# Designing a nanobody against antibiotic biosynthesis monooxygenase

The target is antibiotic biosynthesis monooxygenase from a Pseudonocardiales bacterium.

Target sequence: MTNDHEVVDQAVVVIAHYRAQEGAEDTVAALLAEYSGLVRAEPGCAAFSAHQAYEDPREFVLCERYRDRTAFDQHCTSPHYLSIARDRIRPLLDRRDVTLYKGTLEP

Starting nanobody, numbered sequentially along the chain: QVKLEESGGGSVQAGGSLRLSCAASGHLPSNRSMGWFRQVPGKEREGVARINVRTGSTWYADSVRDRFTISQDNAKNTVYLQMNSLKLEDTAIYYCTLVQFPPNKSIPAEVVWGQGTQVTVSS

Modelled complex:
């Protein structure tokens, strides 16, 4: 059923909310800073930023954009995703909420 | 080097109970947390429960709150997860985790993972 000669690539936008466990907030912030640089170096990453909340140092939001679904899948299998995000950041969190949105490529 | 020894997994009927154990050995700083993540194959790991062994402070995922209880035996450097009223959706590989919080804040917290133990809940 796939129309192979009319494939419209859609950007993948990711909004993630993290809550660090008590005592882990400084480590999570440092790991996100390191991770951000590696994600932004991916050929398929259009944007990646991580932000710590002003009023609650345990709360973070990640705003990510990937060129298309293939780029997002490559991100999710990258060494830095697996070693930093999955294996080091995620165990330090009390909460992780990730939502994917279809994006529009904008100049 | 920190090592984790896990035990207590297995099979149980829905509504039943299991108790997981995780014993830590090696260089253990006093400020550390221990707990469990679980993973259904092909899905992302999710946190289940955690206890800070110095303070006794606990955390539970909403999906297990009121059914699971985490506790510790400090003399044995062991934590236990009592899993009651088990449901089919609790079927997963359960990984013990330990987080070390070094006293020097310029040294980051470190995570140690266990090998995982299967928990299977059947109807």
């Amino acid at each position: 059923m796939t129309n192979d000669h009319e494939v419209v690539d859609q950007a993948v936008v990711v909004i993630a909310h993290y809550r660090a466990q008590e005592g882990a907030e400084d480590t999570v912030a440092a790991l996100l800073a390191e991770y951000s640089g590696l994600v932004r170096a991916e050929p398929g990453c259009a944007a990646f930023s991580a932000h710590q909340a002003y009023e609650d140092p345990r709360e973070f939001v990640l705003c990510e954009r990937y060129r298309d679904r293939t780029a997002f899948d490559q991100h999710c299998t990258s060494p830095h995703y697996l070693s930093i995000a999955r294996d080091r950041i995620r165990p330090l969190l009390d909460r992780r909420d990730v939502t994917l949105y279809k994006g529009t490529l904008e100049p | 080097q920190v090592k984790l020894e896990e035990s207590g997994g297995g099979s149980v009927q829905a509504g039943g109970s299991l108790r997981l154990s995780c014993a830590a050995s090696g260089h253990l700083p006093s400020n550390r947390s221990m707990g469990w993540f679980r993973q259904v194959p092909g899905k992302e790991r999710e946190g289940v429960a955690r206890i800070n062994v110095r303070t006794g402070s606990t955390w539970y995922a909403d999906s297990v709150r009121d059914r699971f209880t985490i506790s510790q035996d400090n003399a044995k450097n062991t934590v236990y997860l009592q899993m009651n009223s088990l449901k089919l959706e609790d079927t997963a590989i359960y990984y013990c985790t330990l987080v070390q919080f070094p006293p020097n804040k310029s040294i980051p917290a470190e995570v140690v993972w266990g090998q995982g133990t299967q928990v299977t809940v059947s109807s």

All structures and changes in binding described here come from computation rather than measurement.

## Phe101 to Tyr and Ala109 to Pro

Each mutant is compared with the template, the best design so far. Both swaps here lie in the binder's CDR3 loop. Phe101 rests against target Gln21, Gly23 and Ala24, while Ala109 touches target Thr27 and hydrogen-bonds to it through the backbone.

The model's output for the pair is severely impaired binding. No reliable complex emerges, and neither swap can be blamed individually. The starting design remains the template.

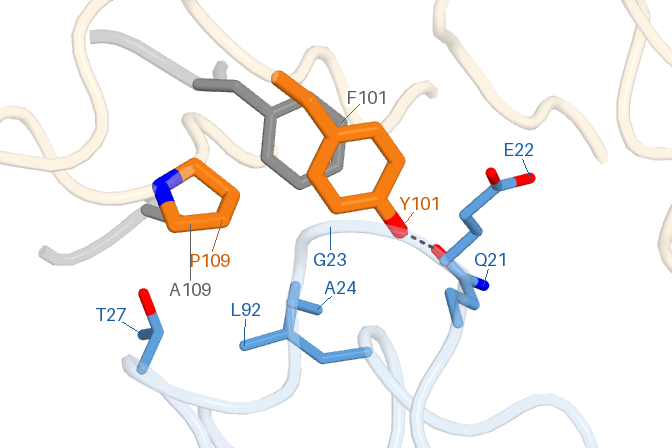
Phe101 to Tyr and Ala109 to Pro near target Gln21, Ala24 and Thr27, with old side chains gray, new ones orange and target residues blue. Throughout, dashed lines are the polar contacts of just the one model drawn; the text follows the consensus of the predictions, so the two can differ.

## Ser33 to Val and Glu110 to Leu

Ser33, in CDR1, hydrogen-bonds to target Gln21. Glu110, in CDR3, has no lasting target contact.

When modeled, these swaps appear to enhance binding, and the mutant becomes the template. Val33 only grazes Gln21 and Leu110 makes no steady contact, so the contacts do not explain the gain.

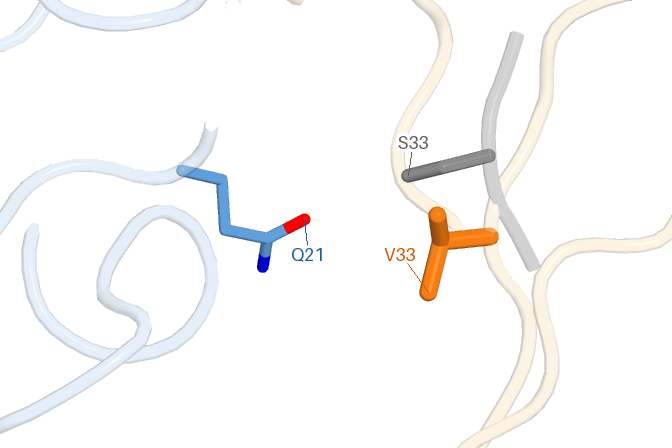
Ser33 to Val beside target Gln21.

## Asn104 to Ser

Asn104, in CDR3, does not engage the target. In predicted binding, the serine mutant is about on par with the template, which stays.

Ser104 is equally uninvolved. Neighboring binder Lys105 gains a salt bridge with target Asp26, but exposed charge pairs often contribute little because water competes for both partners.

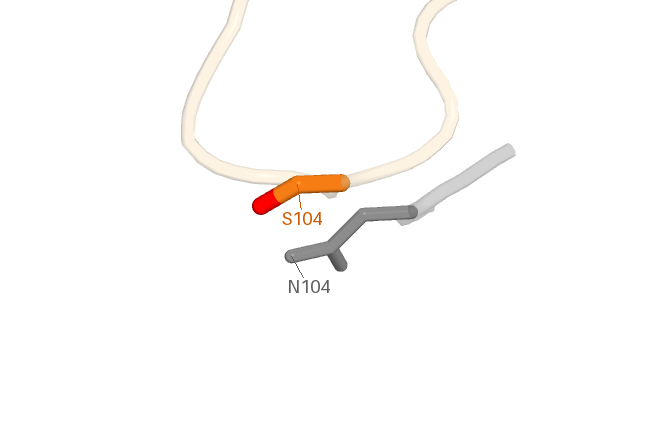
Asn104 to Ser, with no target residue close enough to draw.

## Phe101 to Tyr and Val111 to Thr

Phe101 lies against target Gln21, Gly23 and Ala24. Val111, also in CDR3, sits on target Pro91 and Leu92.

Our model estimates that the pair greatly diminishes binding, and the template is kept. There is no dependable structure to inspect. Threonine resembles valine in shape but would bring a hydroxyl to a nonpolar patch, a plausible cost that this double swap cannot isolate.

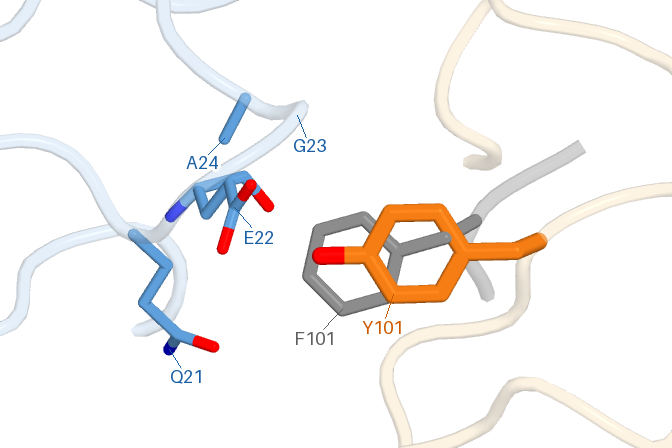
Phe101 to Tyr, laid onto the earlier design's pose, near target Gln21, Gly23 and Ala24.

## Pro29 to Ser, Phe101 to Tyr and Pro103 to Ser

Here two prolines without steady target contacts, Pro29 in CDR1 and Pro103 in CDR3, change along with Phe101, the ring against target Gln21, Gly23 and Ala24. Predicted binding is enhanced, and all three swaps enter the template.

Tyr101 still covers Gly23 and Ala24 and now hydrogen-bonds to Gln21, while neither serine engages the target. That bond may help, but so might altered loop flexibility. Since tyrosine can work here, suspicion for the previous loss shifts toward Thr111.

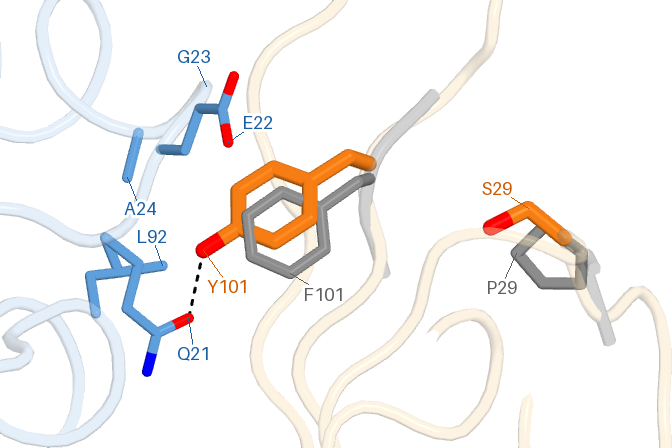
Phe101 to Tyr and Pro29 to Ser, with target Gln21, Gly23 and Ala24.

## Ala109 to Tyr

Ala109 meets target Thr27 through packing and a backbone hydrogen bond. For this binder, tyrosine is predicted to hinder binding badly, and it is not adopted.

The mutant finds no convincing placement. A large aromatic ring probably cannot fit where the loop approaches the target helix so closely.

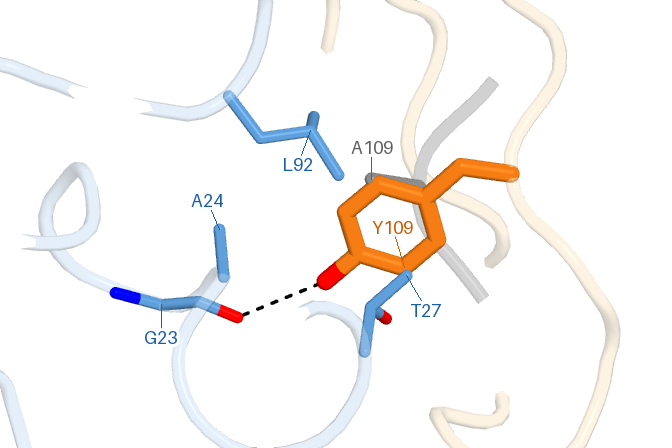
Ala109 to Tyr near target Thr27 and Leu92.

## Val99 to Met, Ala109 to Thr and Val111 to Gln

In CDR3, Val99 and Val111 both press on target Pro91 and Leu92, and Ala109 contacts Thr27. The model returns heavily impaired binding for these swaps, so the template stands.

No trustworthy complex is found. Methionine is longer than valine, threonine is bulkier than alanine, and glutamine is both longer and more polar than valine. Any of them could disturb a close nonpolar fit.

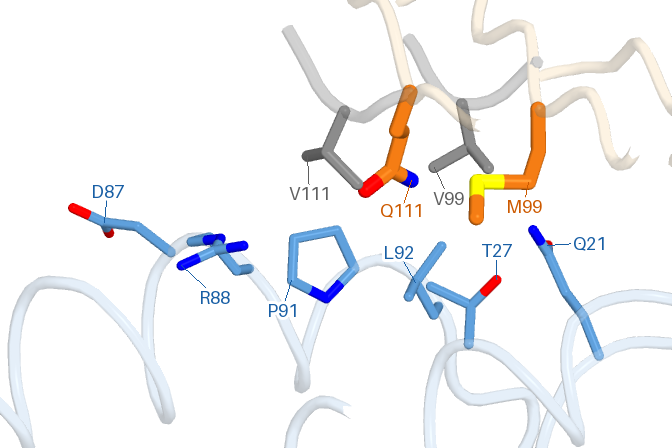
Val111 to Gln and Val99 to Met near target Pro91 and Leu92.

## Val111 to Phe

This swap keeps the side chain on target Pro91 and Leu92 hydrophobic while enlarging it. In the model it appears to impair binding drastically, and valine stays.

The binder no longer docks convincingly. Hydrophobicity alone seems insufficient, probably because the rigid ring exceeds the available space.

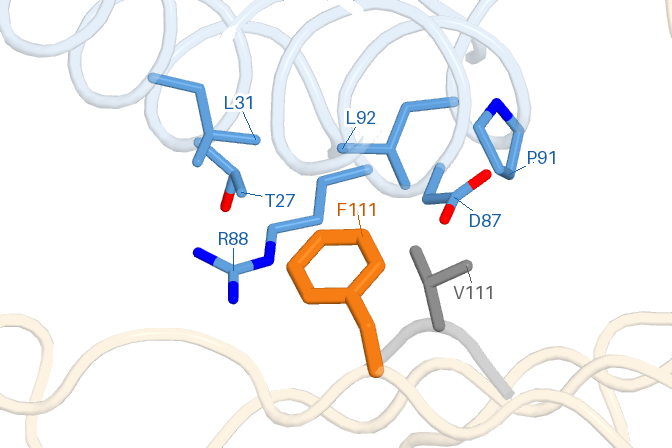
Val111 to Phe near target Arg88, Pro91 and Leu92.

## Ala109 to Gly

Glycine removes the methyl group of Ala109, the residue against target Thr27. In predicted binding, this mutant is far inferior to the template and is dropped.

No reliable arrangement emerges. Glycine could still form a backbone hydrogen bond, so the likelier costs are lost packing and a floppier loop. Position 109 seems to need a compact side chain.

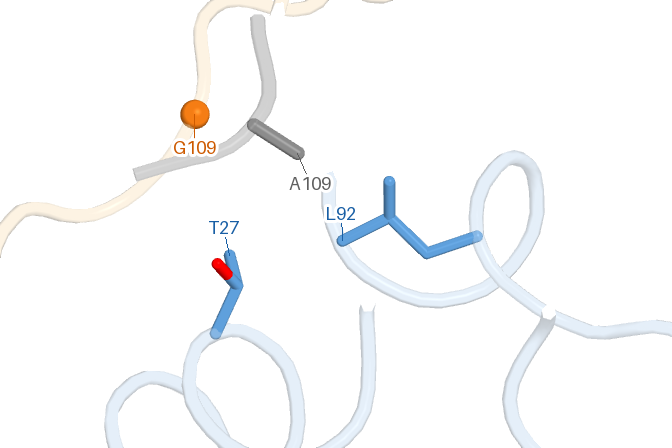
Ala109 to Gly near target Thr27 and Leu92.

## Arg50 to Tyr, Trp59 to Thr and Tyr101 to Phe

In CDR2, Arg50 lies against target Asp94, forming a salt bridge and a hydrogen bond to its backbone, while Trp59 just brushes the same residue. Tyr101 hydrogen-bonds to target Gln21 and covers Gly23 and Ala24.

Our model estimates that these swaps sharply diminish binding, and none is kept. The complex is too uncertain to read. Earlier templates carried Phe101, so the CDR2 swaps are the stronger suspects, especially the loss of positive charge.

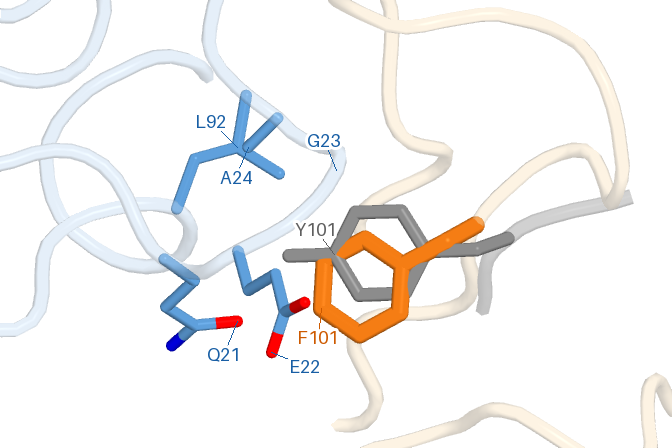
Tyr101 to Phe, laid onto the earlier design's pose, near target Gln21, Gly23 and Ala24.

## Arg50 to His

Here Arg50, the partner of target Asp94, is examined alone. Predicted binding is greatly diminished by histidine, so arginine remains.

No credible complex forms in the model. Histidine is shorter and mostly uncharged at neutral pH, so it probably can neither replace the salt bridge nor reach the backbone of Asp94.

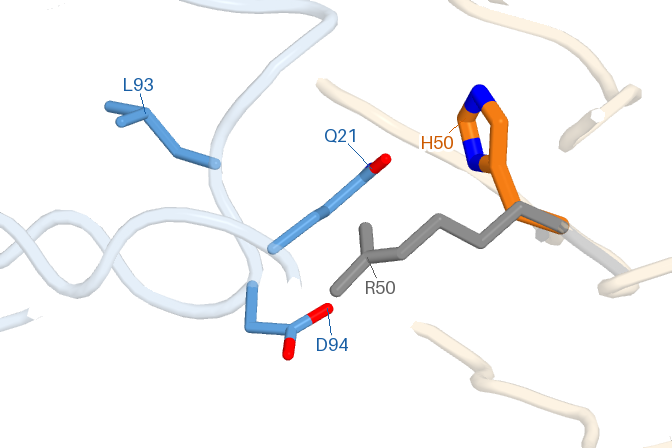
Arg50 to His, laid onto the earlier design's pose, near target Gln21, Leu93 and Asp94.

## Ala109 to Pro

Ala109 still touches target Thr27 and makes its backbone hydrogen bond. For this binder, proline is predicted to help binding greatly, and the mutant becomes the template.

The hydrogen bond disappears, but Pro109 packs against both Thr27 and Leu92 of the target. Its compact ring probably fills space that glycine leaves empty, avoids tyrosine's bulk and stiffens the loop.

The first mutant also carried Pro109 and Tyr101, yet fared very poorly. It differed at binder positions 29, 33, 103 and 110, so the surrounding sequence seems to matter in a way the contacts do not reveal.

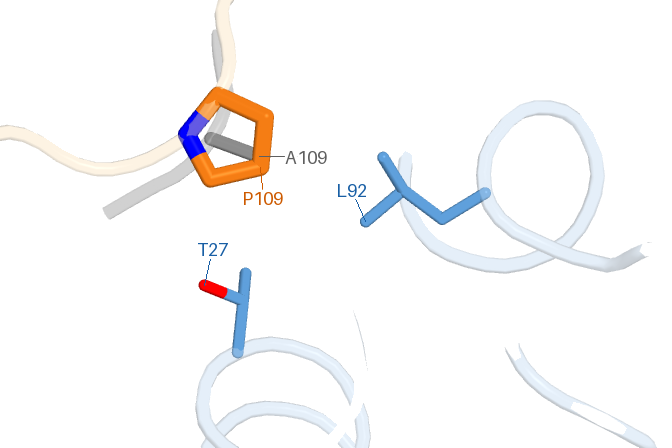
Ala109 to Pro beside target Thr27 and Leu92.

## Thr55 to Asp and Ile107 to Gln

Neither Thr55 in CDR2 nor Ile107 in CDR3 steadily touches the target. The model's output for the pair is impaired binding, so the template is unchanged.

The new residues make no steady contacts either, leaving the cause unclear. Loop shape or the added negative charge could be involved.

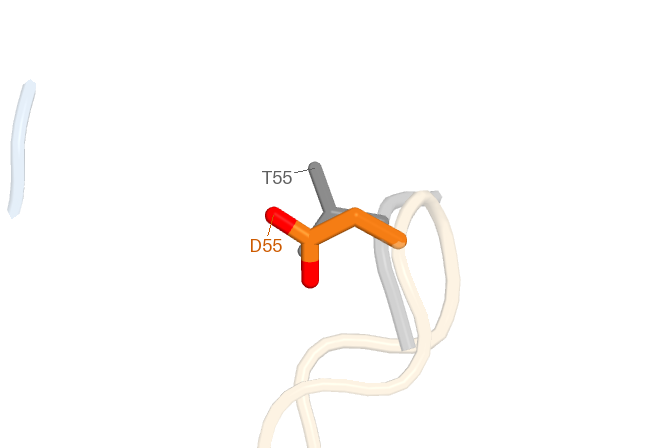
Thr55 to Asp, with no target residue near enough to show.

## Val111 to Ile

Isoleucine adds one carbon to the side chain on target Pro91 and Leu92. When modeled, it appears to leave binding essentially unaffected, and the template keeps valine.

Ile111 preserves both contacts and also reaches target Arg88. Unlike phenylalanine, it retains valine's branched aliphatic shape, which probably explains why it is tolerated.

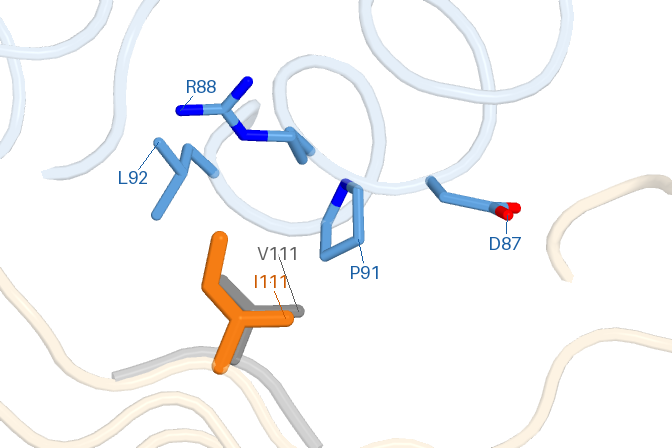
Val111 to Ile near target Arg88, Pro91 and Leu92.

## Thr55 to Asp, Ser106 to Arg and Ile107 to Gln

This mutant combines the earlier pair with a swap at CDR3 Ser106. None of the three original residues has a steady target contact. In predicted binding, it is roughly on par with the template, which is retained.

The replacements also make no lasting contact. Arg106 seems to offset the earlier pair's penalty, perhaps by restoring the binder's net charge.

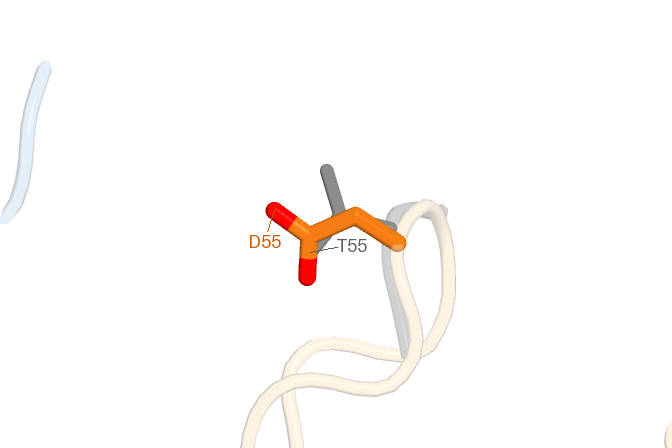
Thr55 to Asp, shown without target residues because none is close enough.

## Arg50 to Gln

Glutamine keeps hydrogen-bonding ability but removes the charge that Arg50 offers target Asp94. Our model estimates that this swap strongly diminishes binding, and it is discarded.

The binder docks differently, with Gln50 against target Pro43. Together with the histidine and tyrosine mutants, this suggests that arginine's charge and reach help fix the binder's placement.

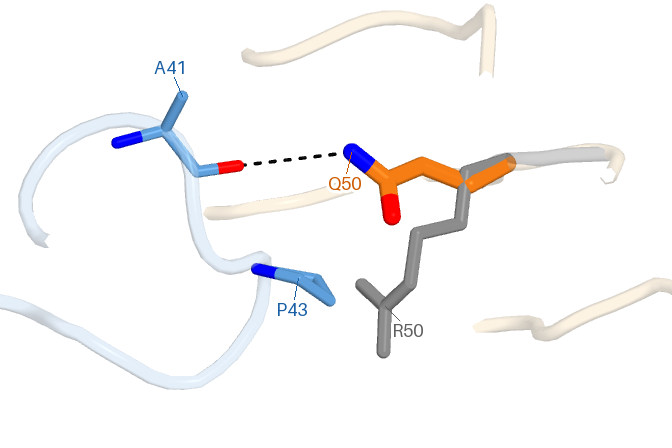
Arg50 to Gln, with the old binder laid onto the new pose, near target Ala41 and Pro43.

## The best design and what the target favors

The best design is the template that gained Pro109, with far better predicted binding than the start and a confidently modeled interface. It carries Pro29 to Ser, Ser33 to Val, Phe101 to Tyr, Pro103 to Ser, Ala109 to Pro and Glu110 to Leu.

Final sequence: QVKLEESGGGSVQAGGSLRLSCAASGHLSSNRVMGWFRQVPGKEREGVARINVRTGSTWYADSVRDRFTISQDNAKNTVYLQMNSLKLEDTAIYYCTLVQYPSNKSIPPLVVWGQGTQVTVSS

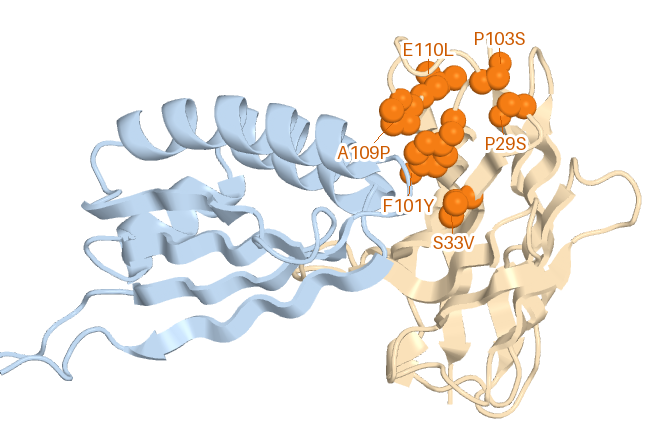
The whole final complex, with the target pale blue, the binder pale orange and side chains that differ from the start as orange spheres.

The predictions favor compact nonpolar side chains around target Pro91 and Leu92: valine at binder position 99, valine or isoleucine at 111, and, in this sequence context, proline at 109, which also meets Thr27. They favor arginine at 50 for target Asp94. Tyrosine at 101 suits Gln21, Gly23 and Ala24, though its benefit is never isolated.

The binder's framework supplies further modeled contacts that no swap tests. Phe37 and Trp113 rest on target Pro91, while Glu44 and Arg45 pair with target Arg90 and Asp87, respectively.

The predictions argue against aromatic bulk at 109 or 111, glycine at 109 and uncharged replacements for Arg50. Less certainly, since they appear only alongside other swaps, they also disfavor polar side chains at 111.